A binder for the flagellar protein FlbD of Geomicrobium faces a mixed chemical surface. Greasy side chains lie among charged and polar groups, spread over strands, helices and loops, and any polar group that gets covered needs a partner in place of water. All structures and binding effects described here are calculated, not measured.

Target sequence: MIPLTRLDGQPFYLQLVHIVTVEELPDTTITLVGNRKLVVRESLHEVNEAIEAKLMMYGVAAASKQEEDV

Starting minibinder, 93 residues: SEKKENKKFLAKLRKILKRMYGGKDIPIPKHIVINKISPKHRKELIALFEKRAKKIKDKEKKAYLETAADAIKNAKPGTKKLIFFPYLLIFLQ

In silico complex, binder last:
Amino acid sequence: MIPLTRLDGQPFYLQLVHIVTVEELPDTTITLVGNRKLVVRESLHEVNEAIEAKLMMYGVAAASKQEEDV
Amino acid sequence: SEKKENKKFLAKLRKILKRMYGGKDIPIPKHIVINKISPKHRKELIALFEKRAKKIKDKEKKAYLETAADAIKNAKPGTKKLIFFPYLLIFLQ
Repeated sequence: MIPLTRLDGQPFYLQLVHIVTVEELPDTTITLVGNRKLVVRESLHEVNEAIEAKLMMYGVAAASKQEEDV
Repeated sequence: SEKKENKKFLAKLRKILKRMYGGKDIPIPKHIVINKISPKHRKELIALFEKRAKKIKDKEKKAYLETAADAIKNAKPGTKKLIFFPYLLIFLQ
């Protein structure tokens, strides 16, 4: 579960495995499995860091770090 | 079996990634930046994901692949769009 904040300030939790893409348009928009979209207050960088932290908890940290330009 | 087909899919994905990164043999990354991918490589990724999605029986993995392929097709020029591989990284590695 990843804690995020809607534009109106309401907190919510998002399951890591539902996330497909993240982009700034200019607000941060998350596309979920099934093409549902969420807009959040967090920046693209903040969302990416939260996703990577959760992937580390699933043991994915053993995979090499390949992308630094987020 | 689906496990064999997933291994074939991942091998093909690694080959595309190798070409994208100048021939380097890399593990599947946590994400890729769609806007940095050439139109040629975008077409290859879309075709790979759509082809696997047609054969996969797991509804969640199928929906992921379809959503990911659509996201690559519809990426807007000039915007930074990241595609994440949690299903692939957690369940297939």

Replacements are always in the binder. Each mutant is compared with the parent sequence, meaning the best design so far.

## Mutant 1: p.Phe91Tyr

Phe91, in binder helix 4, rests against target Val17. What does adding a hydroxyl do?

Prediction: Binding is about the same, and the parent sequence stays. Tyrosine keeps the contact, while binder Lys30 picks up target Ser64. The hydroxyl seems to add little.

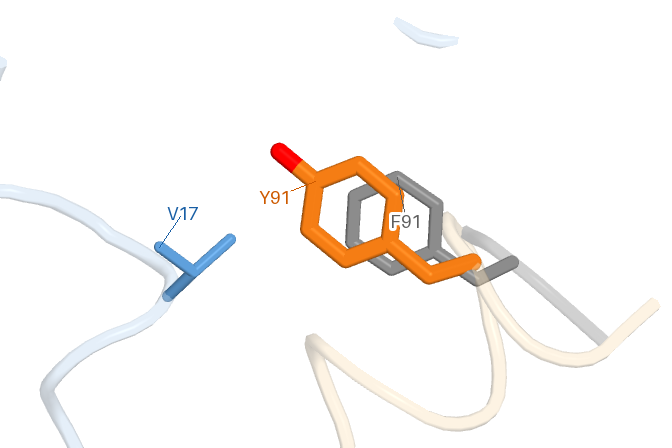
Close-up of p.Phe91Tyr, with the old side chain gray, the new one orange and target Val17 blue. In every panel, a dashed line is a polar contact in that particular model; the text follows the consensus of the predictions, so the two can differ.

## Mutant 2: p.Pro86Asn

Pro86, also in binder helix 4, touches target Val17. How does asparagine compare?

Prediction: The mutant is predicted to bind better and becomes the parent sequence. Asn86 touches target Leu16 and Leu55 and hydrogen-bonds to the Leu16 backbone, while binder Ile90 reaches target Val17. Proline cannot donate a hydrogen bond, which may explain the difference.

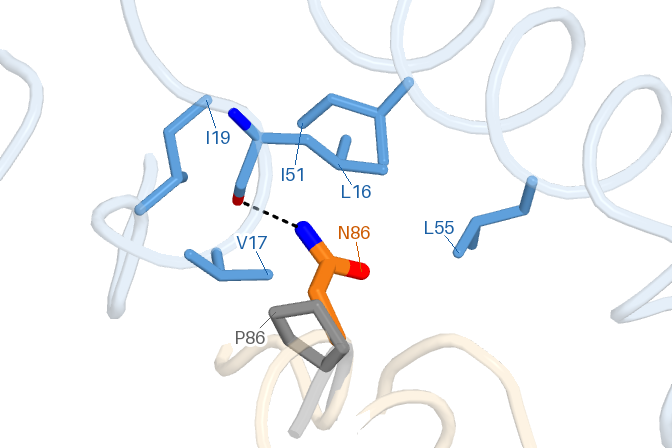
p.Pro86Asn with target Leu16, Val17, Ile19, Ile51 and Leu55.

## Mutant 3: p.Ile83Tyr

Ile83, in binder strand 2, lies against target Thr21. What happens with an aromatic ring here?

Prediction: This is a predicted loss, so isoleucine stays. Tyr83 touches target Val20 and Thr21, but binder Tyr87 loses target Val17. The bulky ring may disturb the neighbouring fit.

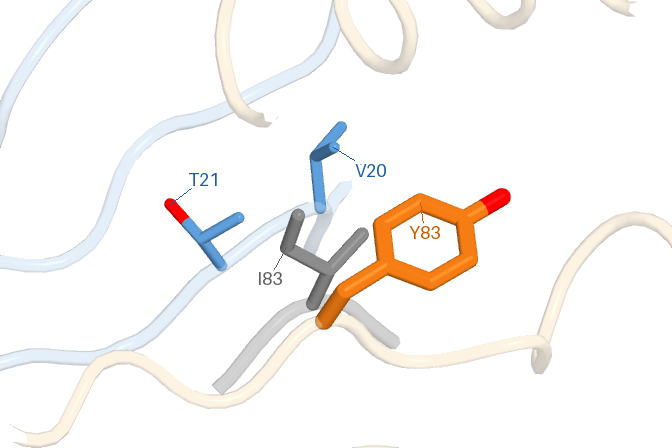
p.Ile83Tyr with target Val20 and Thr21.

## Mutant 4: p.Phe91Asn

Binder Phe91 meets target Val17. What if a small amide replaces its ring?

Prediction: The mutant comes out ahead in the prediction and is carried forward. Asn91 only grazes Val17, while binder Ile90 gains target Leu55. Removing the ring, which tyrosine retained, may let helix 4 settle more closely.

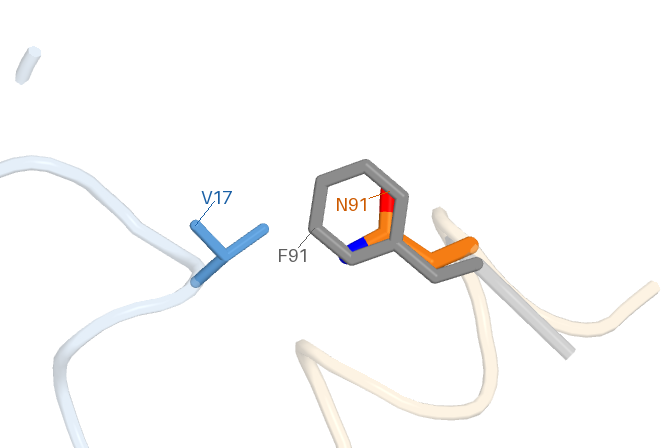
p.Phe91Asn with target Val17.

## Mutant 5: p.Asp70His

Asp70, in binder helix 3, hydrogen-bonds to target Asn35. How does histidine fare?

Prediction: The two come out about level, and aspartate stays. His70 hardly reaches Asn35, and binder His31 loses target Glu67. Neither interaction appears decisive.

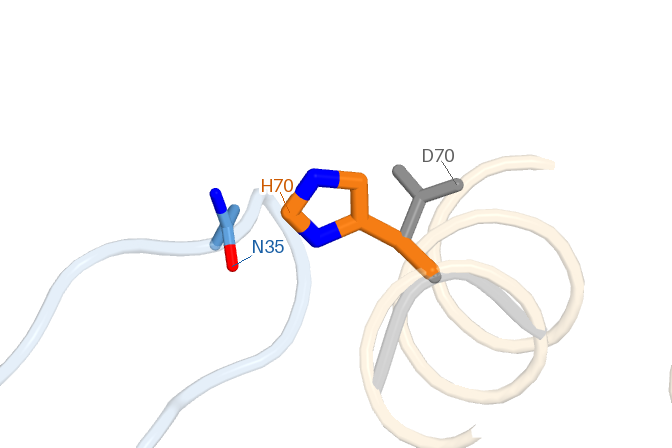
p.Asp70His with target Asn35.

## Mutant 6: p.Tyr64Glu

Tyr64, in binder helix 3, covers target Val20 and Val33. What does glutamate do here?

Prediction: The mutant is predicted to bind far worse and is dropped. Glu64 merely brushes target Val17, Val20 and Val33. Binder His31 and Ile90 lose target Glu67 and Val17, respectively. A carboxylate is costly to strip of water and probably makes a poor cover for valines.

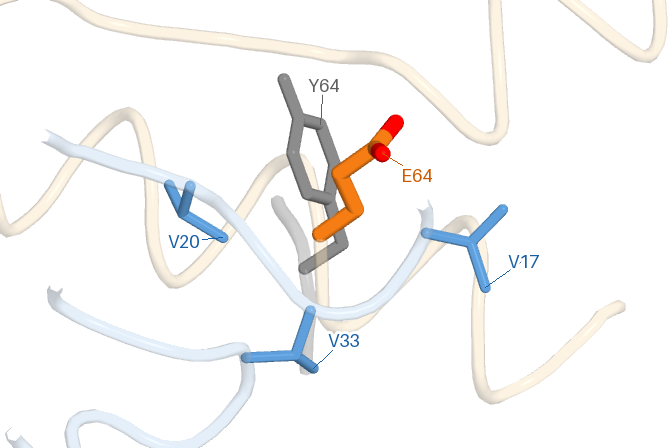
p.Tyr64Glu with target Val17, Val20 and Val33.

## Mutant 7: p.Ile83Leu/p.Phe84Tyr

In binder strand 2, Ile83 touches target Thr21. Binder Phe84 shares a backbone hydrogen bond with target Val20 and contacts Val20, Thr21, Val22, Asn48 and Ile51. What follows from changing both?

Prediction: A predicted gain makes this the parent sequence. Leu83 spans target Val20 and Thr21. Tyr84 keeps the backbone bond, touches target Ile19, Val22 and Ile51, and hydrogen-bonds to Asn48. Both the packing and the new bond may help, but neither replacement is tested alone.

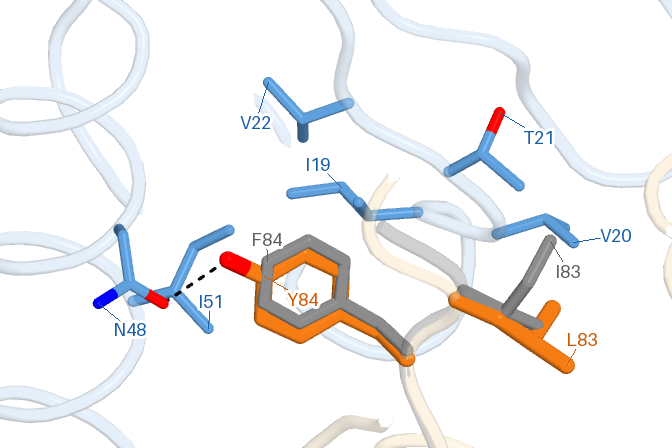
p.Ile83Leu/p.Phe84Tyr with target Ile19, Val20, Thr21, Val22, Asn48 and Ile51.

## Mutant 8: p.Asp70His

Binder Asp70 now only skims target Asn35. How does histidine compare in this setting?

Prediction: Computed binding again hardly moves, so aspartate remains. His70 is similarly marginal to Asn35, suggesting a peripheral position.

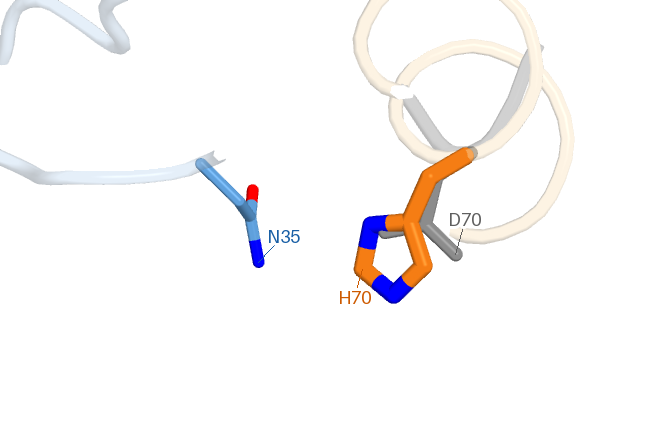
p.Asp70His with target Asn35.

## Mutant 9: p.Leu82Ser

Leu82, in binder strand 2, pairs its backbone with target Val22 and leans on Leu44 and Asn48. What does serine change?

Prediction: The mutant comes out behind in the prediction and is set aside. The backbone hydrogen bond survives, but both other contacts vanish. Strand pairing apparently needs support from a larger, nonpolar side chain.

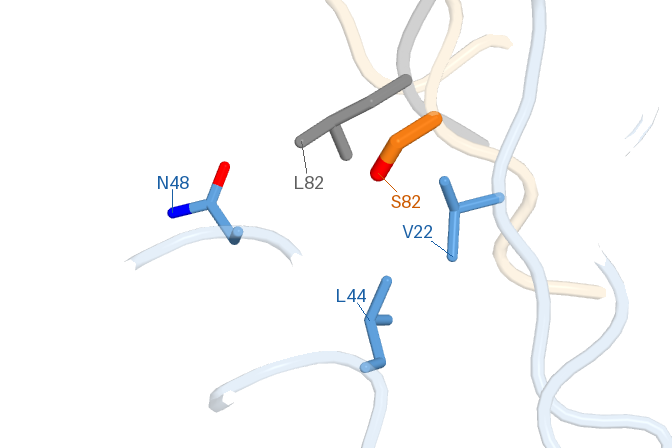
p.Leu82Ser with target Val22, Leu44 and Asn48.

## Mutant 10: p.Leu83Gln

Binder Leu83 lies across target Val20 and Thr21. How does a polar residue of similar size fare?

Prediction: It is predicted to bind worse, so leucine stays. Gln83 keeps only Thr21, and binder Tyr87 loses target Val17. Together with the tyrosine result, this suggests a preference for aliphatic side chains.

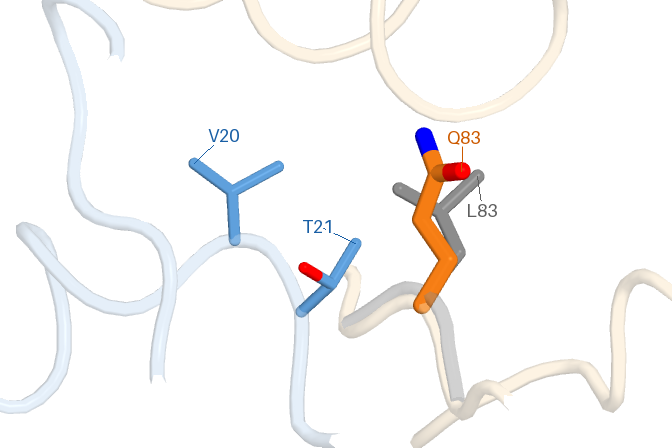
p.Leu83Gln with target Val20 and Thr21.

## Mutant 11: p.Val33Tyr

The binder's own Val33, in strand 1, has no lasting target contact. Does a larger residue matter?

Prediction: No clear change is expected, and valine remains. Tyr33 finds no regular partner either, which may explain the tie, although binder Leu89 loses target Val60.

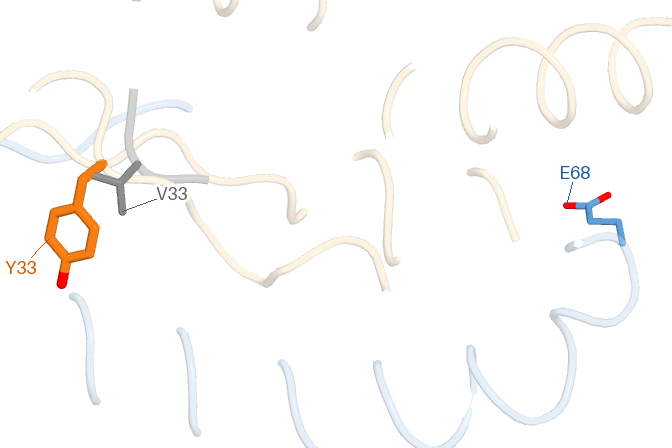
p.Val33Tyr with target Glu68.

## Mutant 12: p.Tyr21Ile

Tyr21, in a binder loop, makes no consistent contact with the target. What does isoleucine do?

Prediction: The result is roughly a tie, leaving the parent sequence in place. Ile21 is likewise unengaged, so this position probably lies outside the interface.

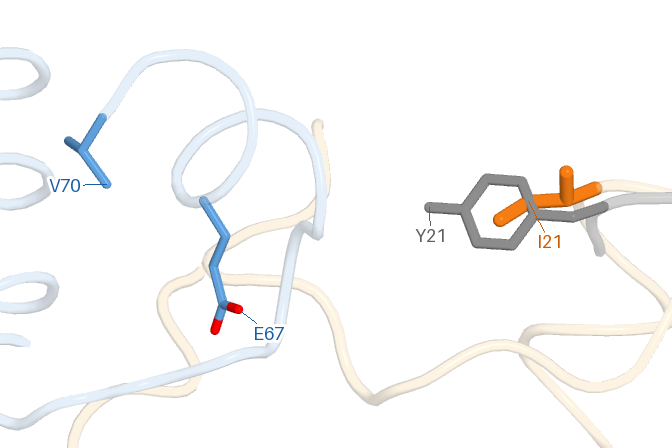
p.Tyr21Ile with target Glu67 and Val70.

## Mutant 13: p.Tyr87Phe

Tyr87, in binder helix 4, sits against target Val17. What happens without its hydroxyl?

Prediction: Modelled binding holds about steady, and tyrosine is kept. Phe87 still meets Val17, so the ring seems sufficient, though binder Glu60 loses its hydrogen bond to target His18.

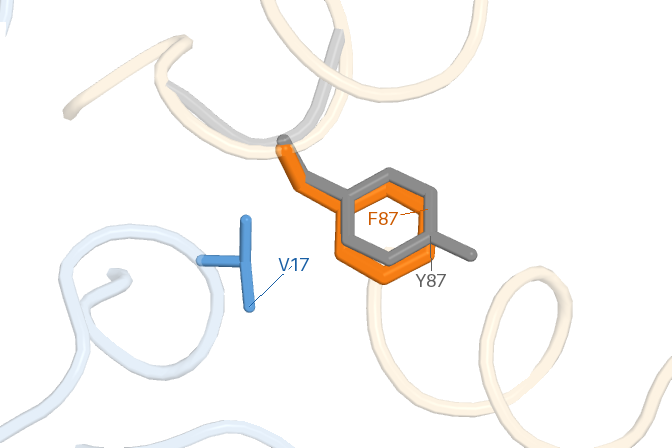
p.Tyr87Phe with target Val17.

## Mutant 14: p.Lys30Gly

Lys30, in a binder loop, runs along target Glu52 and Leu55. What if its side chain is removed?

Prediction: The mutant comes out about even and is not adopted. Gly30 scarcely reaches Leu55. Binder Tyr84 gains packing against target Val20, while binder Glu60 loses its bond to target His18. The lysine contacts appear dispensable.

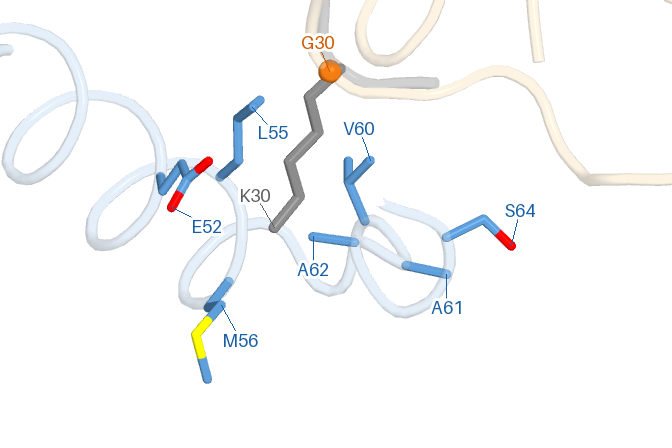
p.Lys30Gly with target residues including Glu52, Leu55 and Met56.

## Mutant 15: p.Val33Ala/p.Leu89Lys

Binder Val33 has no regular target partner, whereas Leu89, in binder helix 4, touches target Val60. How does this pair of replacements fare?

Prediction: The pair brings a predicted loss and is discarded. Neither new residue holds a target contact. Binder Ile90 loses target Leu55, though binder Tyr84 gains packing against target Val20. Charge at position 89 may unsettle the nonpolar face of helix 4, but the two effects are not separated, and mutant 11 loses the Val60 contact without evident cost.

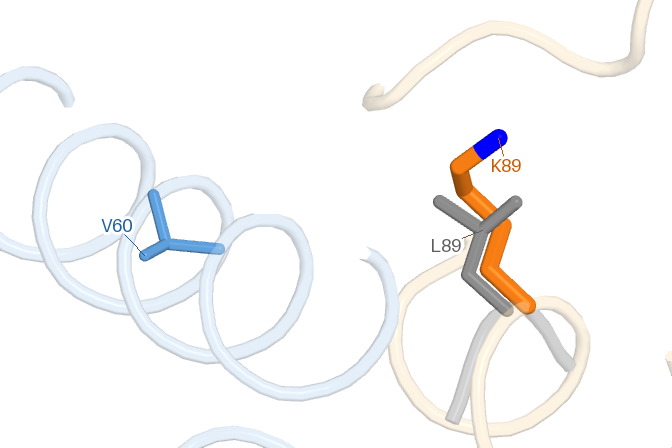
p.Leu89Lys with target Val60.

## Mutant 16: p.Lys30Met

Binder Lys30 contacts target Glu52 and Leu55. How does a long, uncharged side chain compare?

Prediction: Expected binding is essentially unchanged, and lysine stays. Met30 keeps both contacts and adds target Met56. As with glycine, the position seems tolerant.

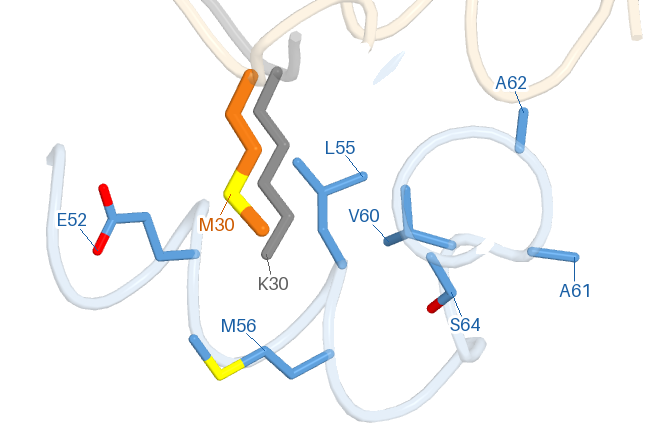
p.Lys30Met with target residues including Glu52, Leu55 and Met56.

## What FlbD asks of a binder

The best design overall is mutant 7, which carries p.Ile83Leu/p.Phe84Tyr/p.Pro86Asn/p.Phe91Asn relative to the start. It is predicted to bind far better than the starting design, and its interface is modelled with confidence.

Final sequence: SEKKENKKFLAKLRKILKRMYGGKDIPIPKHIVINKISPKHRKELIALFEKRAKKIKDKEKKAYLETAADAIKNAKPGTKKLLYFNYLLINLQ

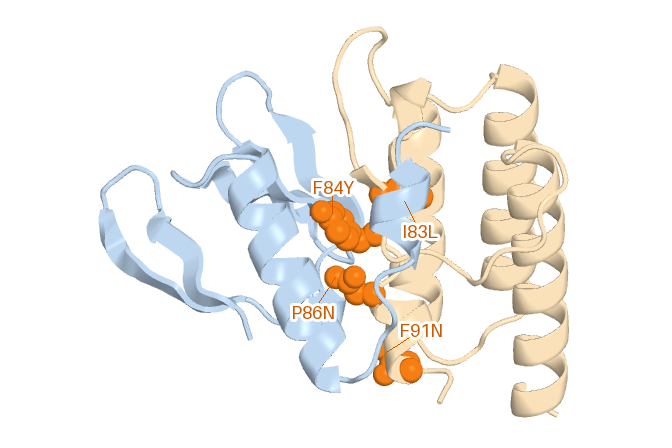
The final complex, with the target pale blue, the binder pale orange and side chains that differ from the start as orange spheres.

The predictions favor a binder strand that pairs with the backbone of target Val20 and Val22 and adds nonpolar packing. On the binder, that means leucine at 82 and an aliphatic residue at 83, with Leu83 faring well alongside a Tyr84 that hydrogen-bonds to target Asn48. They also favor keeping the ring of binder Tyr64 over target Val20 and Val33.

In binder helix 4, the preferred pattern is Asn86 bonded to the target Leu16 backbone, a ring at 87, nonpolar residues at 89 and 90, and asparagine rather than a ring at 91. The evidence for 87, 89 and 90 is weaker, resting largely on contacts. Binder positions 21, 30, 33 and 70 tolerate the single replacements tried. The predictions argue against serine at 82, tyrosine or glutamine at 83, probably lysine at 89, and above all glutamate at 64.